Scientist: The target is the lysozyme inhibitor LprI-like N-terminal domain-containing protein from Hyphomicrobiales, possibly just one domain of it. The site is mostly helical, and the binder is a nanobody, numbered sequentially along its chain.

Target: MRRLLLSACLVVLAAGSAAQAQECDRSDDSQSMMTICAGADYQAADAKLNAAYQDLVGRNDDKSNKLLQTAQRAWITFRDAECAYTTADSEGGSIHPMEVSQCLTELTNERIKQLTSGANCQEGDVSCDSPNEDEGDDPQ

Starting nanobody: EVQLVESGGGLVQAGGSLRLSCAASGSTISTSFVGWYRQAPGKQRVVVASIASTGIAFYSNSVKGRFTISRDNAKNTVYLQMNSLKPEDTAVYYCWLVDTDYDLYWGQGTQVTVSS

Predicted structure:
């Protein structure tokens, strides 16, 4: 899906007559601008996901990072398949690219929540899972 | 296959500047999420800065406003401009790249030492 979205953006630029990419103007409610804005929303969510992922990688040991990589790859496969399924009714229609971007954004925002939930684990919650060290502190 | 080579580290006085470079080969940075970690002796490795393929950049609070990450896709190179350096910035700085399959690659690191 990420490659398809990049390809779709490249195809639009290659097939279209416009020489410049348009910036998202949220006051423009045309369908074409709403598609541009949905794409920008996805790009921002994807960048935020990658930043959250790398924050975990920096703090984790190598064993945890291998598990995290495996989970992230599985999640990408799920994300792409889910958005293909949920947007299938609009395939071939003019709203389809916008709907794909919106679906990707929604799932990406949920993934960000999953990845940052351990970071929100506070000092008072002794049952909180840590991706680091299995020992060294108080066994409750 | 993928190689990242850091350069630009060294010894500098507090308040000084350094520019780190990371040249990538075997993979393209144009579709990758790239950035820098640092690790001081006896400390946990931490994110310094990162930049998405779209150019969106992220900074840790300890370096925000002092460091600038940038990318040159034509040279397949990532830069870290470090200004107003402090002794606390002393660390080994590692370039990293995450490709579209979430494979992580690391450089060997470059030492930055900031003397007071």
């Amino acid at each position: 899906m990420r490659r398809l979205l990049l390809s779709a953006c490249l195809v639009v630029l290659a097939a279209g007559s416009a020489a410049q990419a348009q910036e998202c103007d949220r006051s423009d409610d045309s369908q074409s601008m709403m598609t541009i804005c949905a794409g920008a929303d996805y790009q921002a969510a994807d960048a935020k996901l990658n930043a959250a992922y790398q924050d975990l990688v920096g703090r984790n040991d190598d064993k945890s990072n291998k598990l995290l990589q495996t989970a992230q790859r599985a999640w990408i496969t799920f994300r792409d398949a889910e958005c293909a399924y949920t947007t299938a009714d609009s395939e071939g229609g003019s709203i389809h690219p916008m709907e794909v971007s919106q679906c990707l954004t929604e799932l990406t925002n949920e993934r960000i929540k999953q990845l940052t939930s351990g970071a929100n684990c506070q000092e008072g919650d002794v049952s909180c899972d840590s991706p680091n060290e299995d020992e060294g502190d108080d066994p409750q | 296959e993928v190689q990242l080579v850091e350069s630009g580290g060294g010894l500098v006085q507090a308040g000084g500047s350094l520019r780190l470079s990371c040249a990538a080969s075997g993979s393209t940075i144009s579709t990758s999420f790239v950035g820098w970690y640092r690790q001081a002796p006896g400390k946990q490795r931490v994110v310094v800065a990162s930049i998405a393929s779209t150019g969106i950049a992220f900074y840790s609070n300890s370096v925000k406003g002092r460091f600038t990450i940038s990318r040159d896709n034509a040279k397949n190179t990532v830069y870290l401009q470090m200004n107003s350096l402090k002794p606390e910035d002393t660390a080994v700085y590692y370039c990293w790249l995450v490709d579209t399959d979430y494979d992580l690659y690391w450089g060997q690191g470059t030492q930055v030492t900031v003397s007071s």

Colleague: All structures and effects on binding here are computed, not measured. The nanobody's CDR2 lies near target Gln43 to Ala51, its framework near Gln54 to Gly58, and its CDR3 reaches Gln69 to Ile76.

Scientist: What does V98D/Y102M/D103W do in CDR3?

Colleague: It is predicted to impair binding severely, leaving no reliable pose. In the parent, Val98 grazes target Gln54, Tyr102 hydrogen-bonds to Asn50 and Gln72, and Asp103 forms a salt bridge with Arg73. Losing those polar partners may matter, but the changes can't be separated.

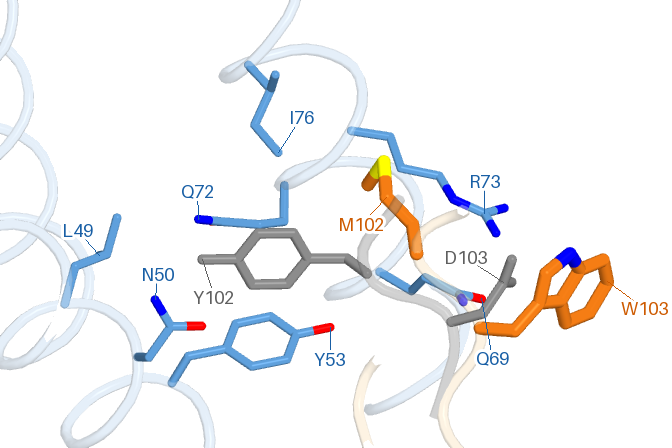
Y102M and D103W overlaid on the parent's pose near target Asn50, Gln72 and Arg73, with old side chains gray, new ones orange and target residues blue. Only one of the repeated predictions is pictured each time, with dashes for its possible hydrogen bonds; the text follows the consensus of the predictions, so the two can differ.

Scientist: What about T54V in CDR2?

Colleague: That ranks worse. Valine replaces threonine's hydroxyl with a methyl and still rests against target Gln43. Framework Tyr37 loses its hydrogen bond to the target's Gly58 backbone, but nothing local explains the drop.

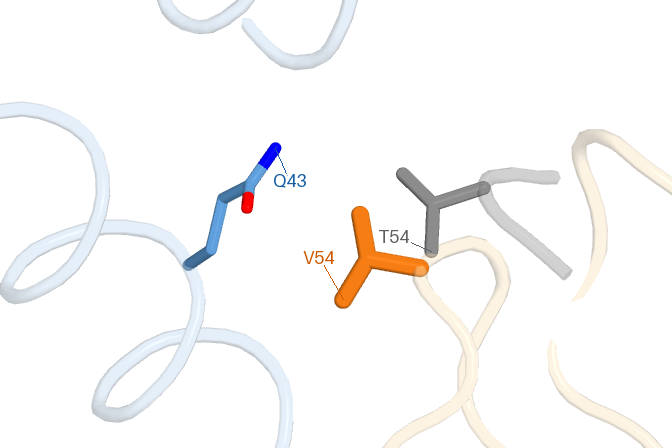
T54V beside target Gln43.

Scientist: And T54V/F58I/V98L?

Colleague: This mutant is expected to enhance affinity greatly and becomes the parent. In a shifted pose, Val54 still meets target Gln43, and Ile58 covers Ala47, Lys48 and Ala51 as phenylalanine did. Leu98 reaches farther than valine, packing against target Tyr53 and Gln54. That extra packing plausibly helps, though no change is isolated.

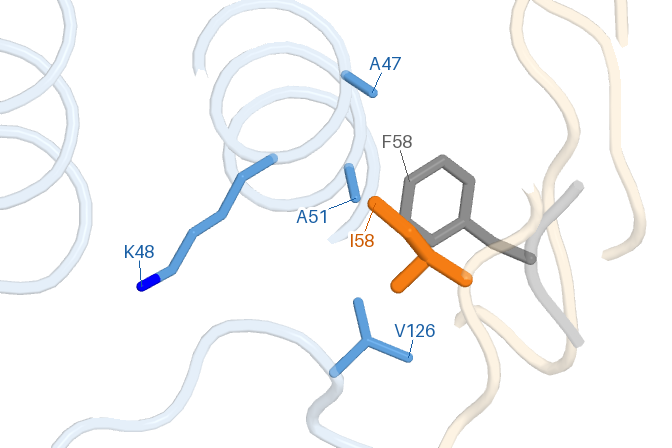
F58I with target Ala47, Lys48, Ala51 and Val126.

Scientist: How does Y102M fare alone?

Colleague: It is predicted to be deleterious. Methionine keeps the packing against target Tyr53, Gln72 and Ile76 and the backbone bond to Gln69, but the hydrogen bonds to Asn50 and Gln72 vanish. This spot seems to want a polar tip as well as bulk.

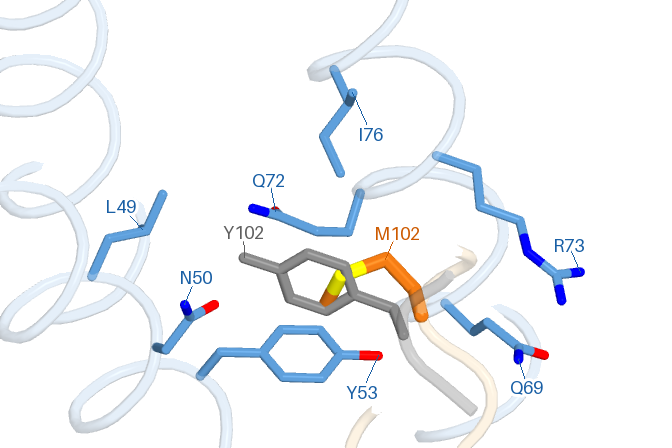
Y102M among target Asn50, Tyr53, Gln72 and Ile76.

Scientist: What happens with F33E in CDR1?

Colleague: It is expected to hurt. Phe33 spans target Ala47, Asn50, Ala51 and Gln54, whereas glutamate reaches only Asn50. A charge probably suits this uncharged, alanine-rich patch poorly.

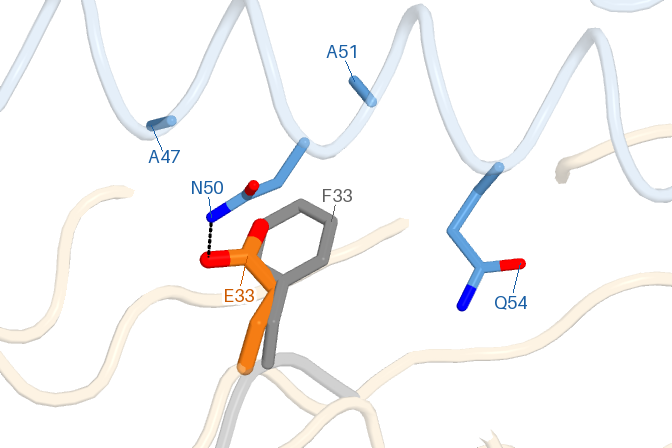
F33E facing target Ala47, Asn50, Ala51 and Gln54.

Scientist: Suppose CDR3 takes L98Y/D103F.

Colleague: That ranks far worse, and no dependable pose emerges. Phenylalanine cannot reproduce Asp103's hydrogen bond to target Gln69 or its salt bridge with Arg73. The larger ring replacing Leu98 could also contribute.

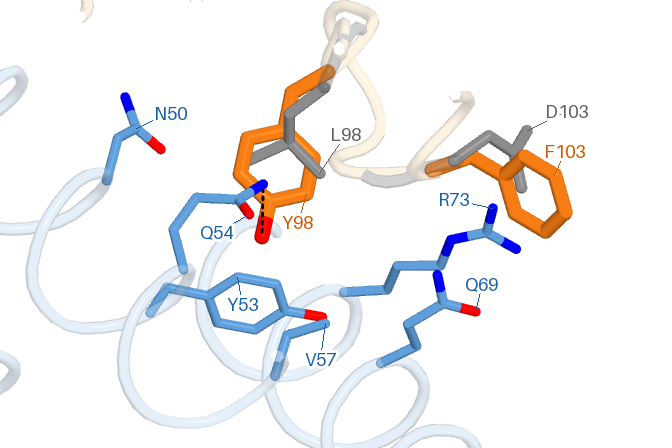
L98Y and D103F near target Tyr53, Gln54, Gln69 and Arg73.

Scientist: How about A52S/D101N?

Colleague: The pair is predicted to improve binding and is carried forward. Ser52 only brushes target Ala47, as alanine did, and Asn101 keeps the bond to Arg73, which uses the binder's backbone and so needs no acidic side chain. The pose moves, but these contacts don't explain the gain.

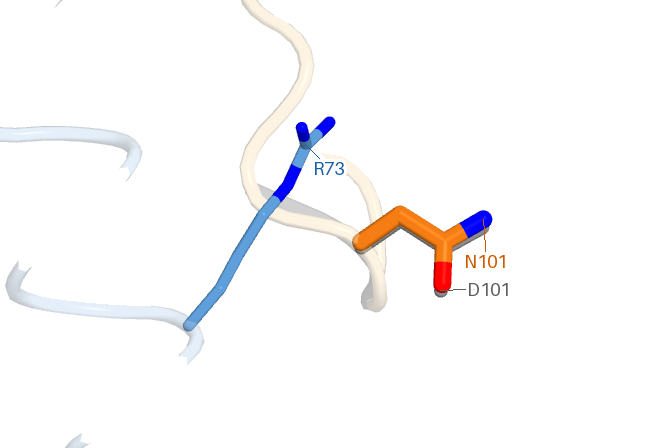
D101N beside target Arg73.

Scientist: What does S50W do in CDR2?

Colleague: It is expected to reduce affinity sharply, and the complex can't be placed with confidence. The binder's small Ser50 just skims target Ala51, so there may be no room for tryptophan against that helix.

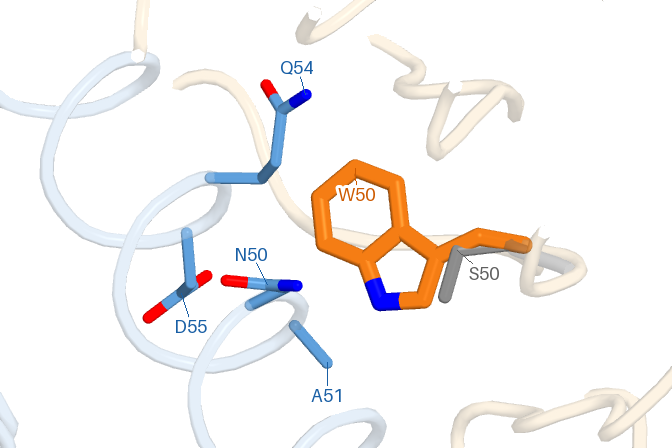
S50W near target Asn50, Ala51, Gln54 and Asp55.

Scientist: And I58F/W96Y/Y102W?

Colleague: Together they are predicted to be strongly deleterious. Phe58 covers the same helical patch but loses isoleucine's contact with target Val126, while Tyr96 meets Gln54 as tryptophan did. Trp102 retains the packing without the hydrogen bonds to target Asn50 and Gln72. That echoes Y102M, though the other changes may share the blame.

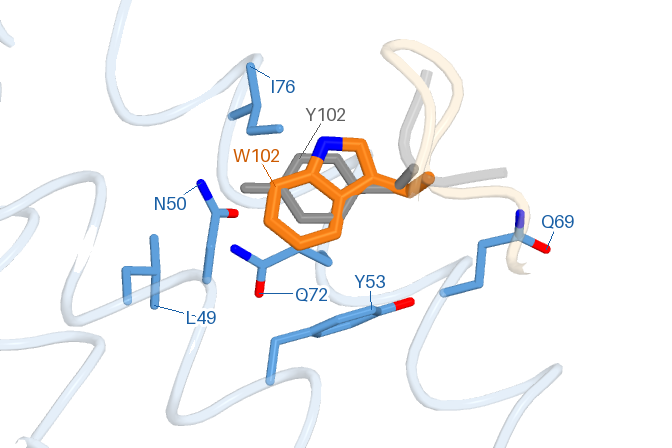
Y102W among target Asn50, Tyr53, Gln72 and Ile76.

Scientist: What of Y59F/L98Y/Y102L?

Colleague: This mutant ranks worse. Phe59 drops a faint contact with target Val126. Tyr98 fits here, adding target Asn50 to its contacts with Tyr53 and Gln54. Leu102 still touches target Ile76 but gives up Asn50, Tyr53 and Gln72, which is the likeliest cost.

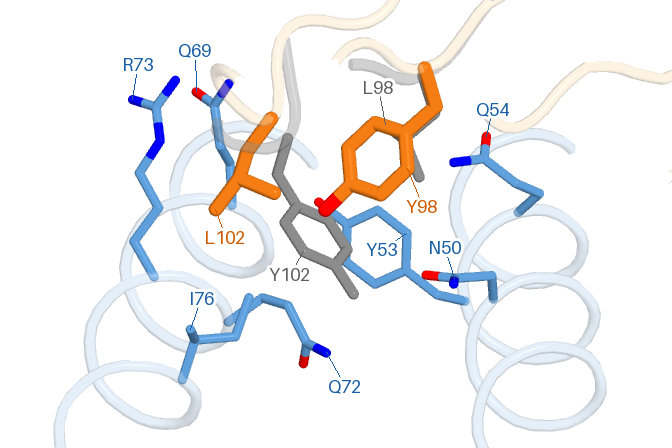
Y102L and L98Y near target Asn50, Tyr53, Gln54, Gln72 and Ile76.

Scientist: How does Y102P/L104K come out?

Colleague: It is expected to hurt badly, with no trustworthy pose. Proline removes Tyr102's aromatic ring and hydroxyl and restricts the CDR3 backbone. Lysine adds a charge where Leu104 lightly touches target Gln54 and Val57. Either could be responsible.

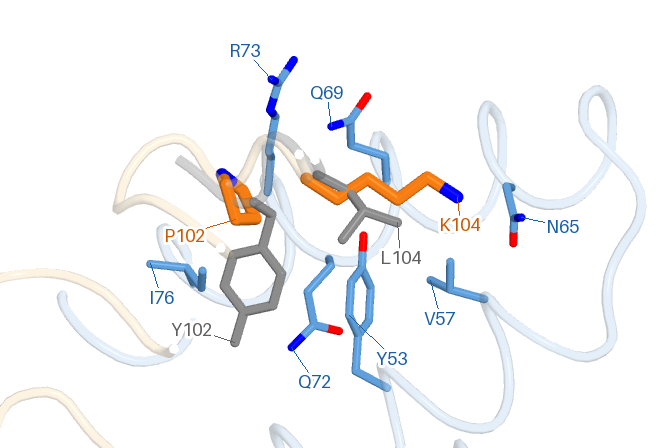
Y102P and L104K near target Tyr53, Val57, Gln72 and Ile76.

Scientist: What if CDR2 takes S50N/S52D/I56F?

Colleague: Binding is predicted to be greatly impaired. The binder's Asn50 and Asp52 make only glancing contacts, like the serines before them, while Phe56 adds target Ala44 to Gln43 and Ala47. The pose shifts, and framework Tyr37 loses its hydrogen bonds to target Gln54. Perhaps the larger side chains push the nanobody out of register.

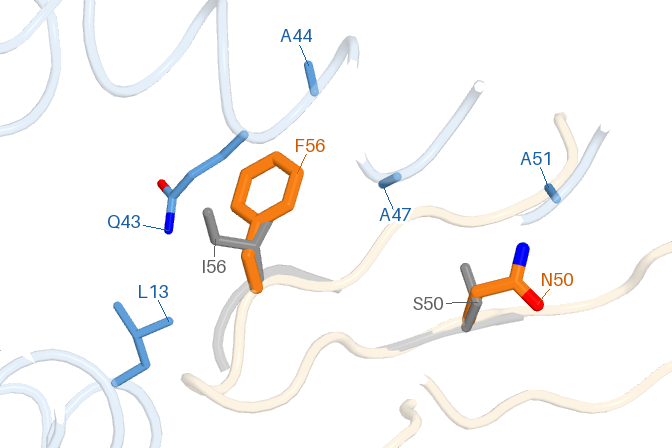
I56F and S50N near target Gln43, Ala44, Ala47 and Ala51, with the old binder laid onto the new pose.

Scientist: And F33G/L104F?

Colleague: That is predicted to be neutral, so the parent stays. Glycine gives up all of Phe33's packing, while Phe104 settles against target Val57 and Asn65, and framework Val47 gains a backbone bond to Asp55. Gains may offset losses, or Phe33's ring may be dispensable, with F33E suffering mainly from its charge.

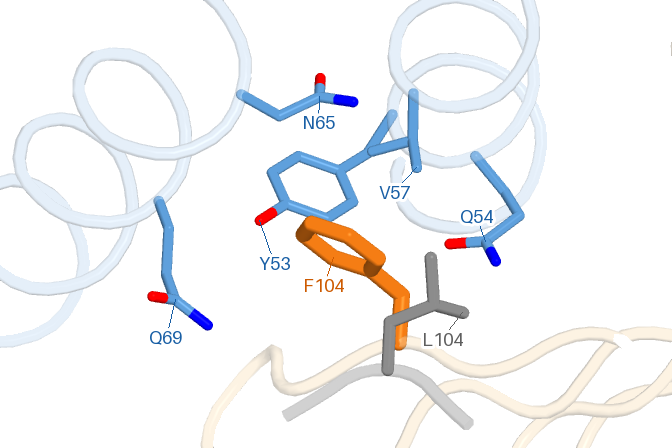
L104F near target Gln54, Val57 and Asn65.

Scientist: What does S52Y/D103E give?

Colleague: It ranks much worse. Unlike serine, Tyr52 packs along target Gln43, Asp46 and Ala47 and hydrogen-bonds to Asp46, while Glu103 preserves the links to Gln69 and Arg73. Elsewhere, Tyr37 loses target Gly58 and Leu98 loses Gln54. The contacts don't account for so large a drop, and gaining some clearly guarantees nothing.

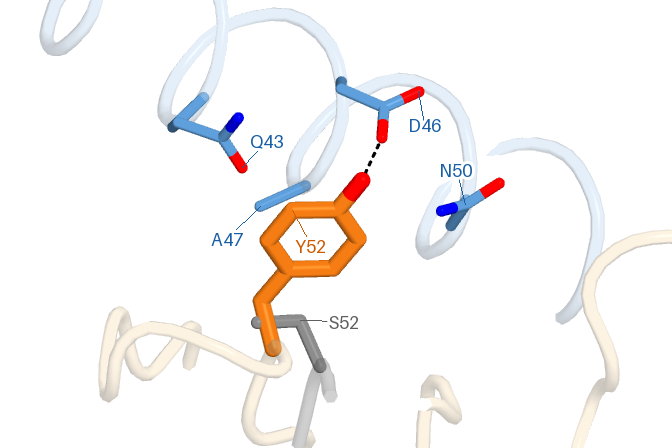
S52Y beside target Gln43, Asp46, Ala47 and Asn50.

Scientist: How about L104S?

Colleague: It is predicted to be beneficial and becomes the parent. Leucine only skims target Gln54 and Val57, and serine makes no stable contact. As the pose shifts, binder Ser50 hydrogen-bonds to target Gln54 and Trp96 gains Tyr53 and Val57, although Tyr37 loses some hydrogen bonding. The smaller residue may let its neighbours sit more snugly.

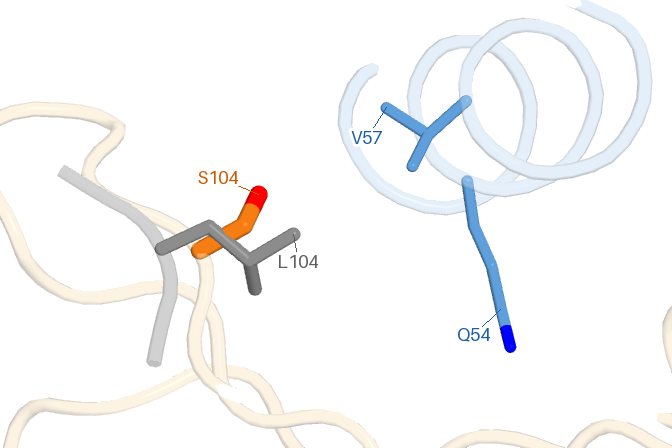
L104S near target Gln54 and Val57.

Scientist: And V54T, restoring the threonine?

Colleague: No real change in affinity is expected, so valine stays. These similarly shaped side chains both lean on target Gln43. Since T54V hurts in the starting design, the preference apparently depends on the rest of the binder.

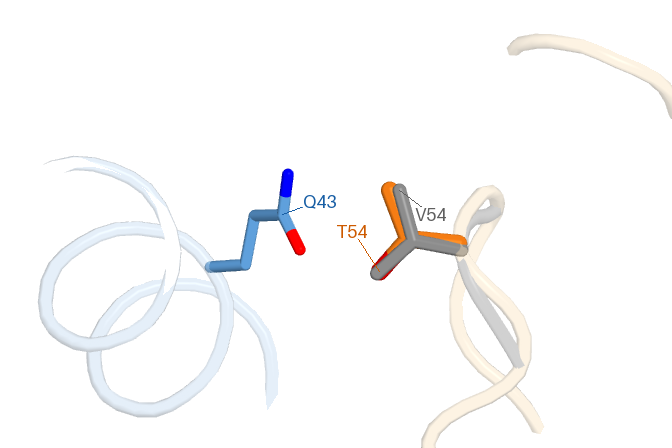
V54T beside target Gln43.

Scientist: Which design is best overall?

Colleague: The one carrying A52S/T54V/F58I/V98L/D101N/L104S. It ranks far better than the start, and its predicted interface is confident.

Final nanobody: EVQLVESGGGLVQAGGSLRLSCAASGSTISTSFVGWYRQAPGKQRVVVASISSVGIAIYSNSVKGRFTISRDNAKNTVYLQMNSLKPEDTAVYYCWLLDTNYDSYWGQGTQVTVSS

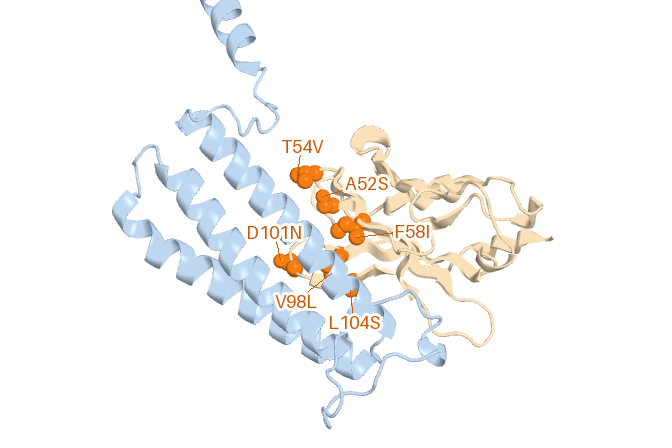
The final complex, with the target pale blue, the binder pale orange and side chains that differ from the start as orange spheres.

Scientist: So what does this target want from a binder?

Colleague: The predictions favor tyrosine at binder position 102, with its ring against target Tyr53 and Ile76 and hydrogen bonds to Asn50 and Gln72. Every mutant replacing it ranks worse. Beside it they favor Asp103, paired with target Gln69 and Arg73, though that residue is never changed alone.

Nonpolar side chains appear to suit the neighbouring helix: binder Ile56, Ile58 and Phe33 around target Ala47, and Leu98 and Trp96 against Tyr53. Binder Tyr37 and Ser50 supply hydrogen bonds to target Gln54. Small residues are favored at binder positions 50, 52 and 104, while 54 finally accepts valine or threonine.

The predictions argue against glutamate at 33 and tryptophan at 50 and, less certainly, against bulk at 52 or aromatic rings at 103.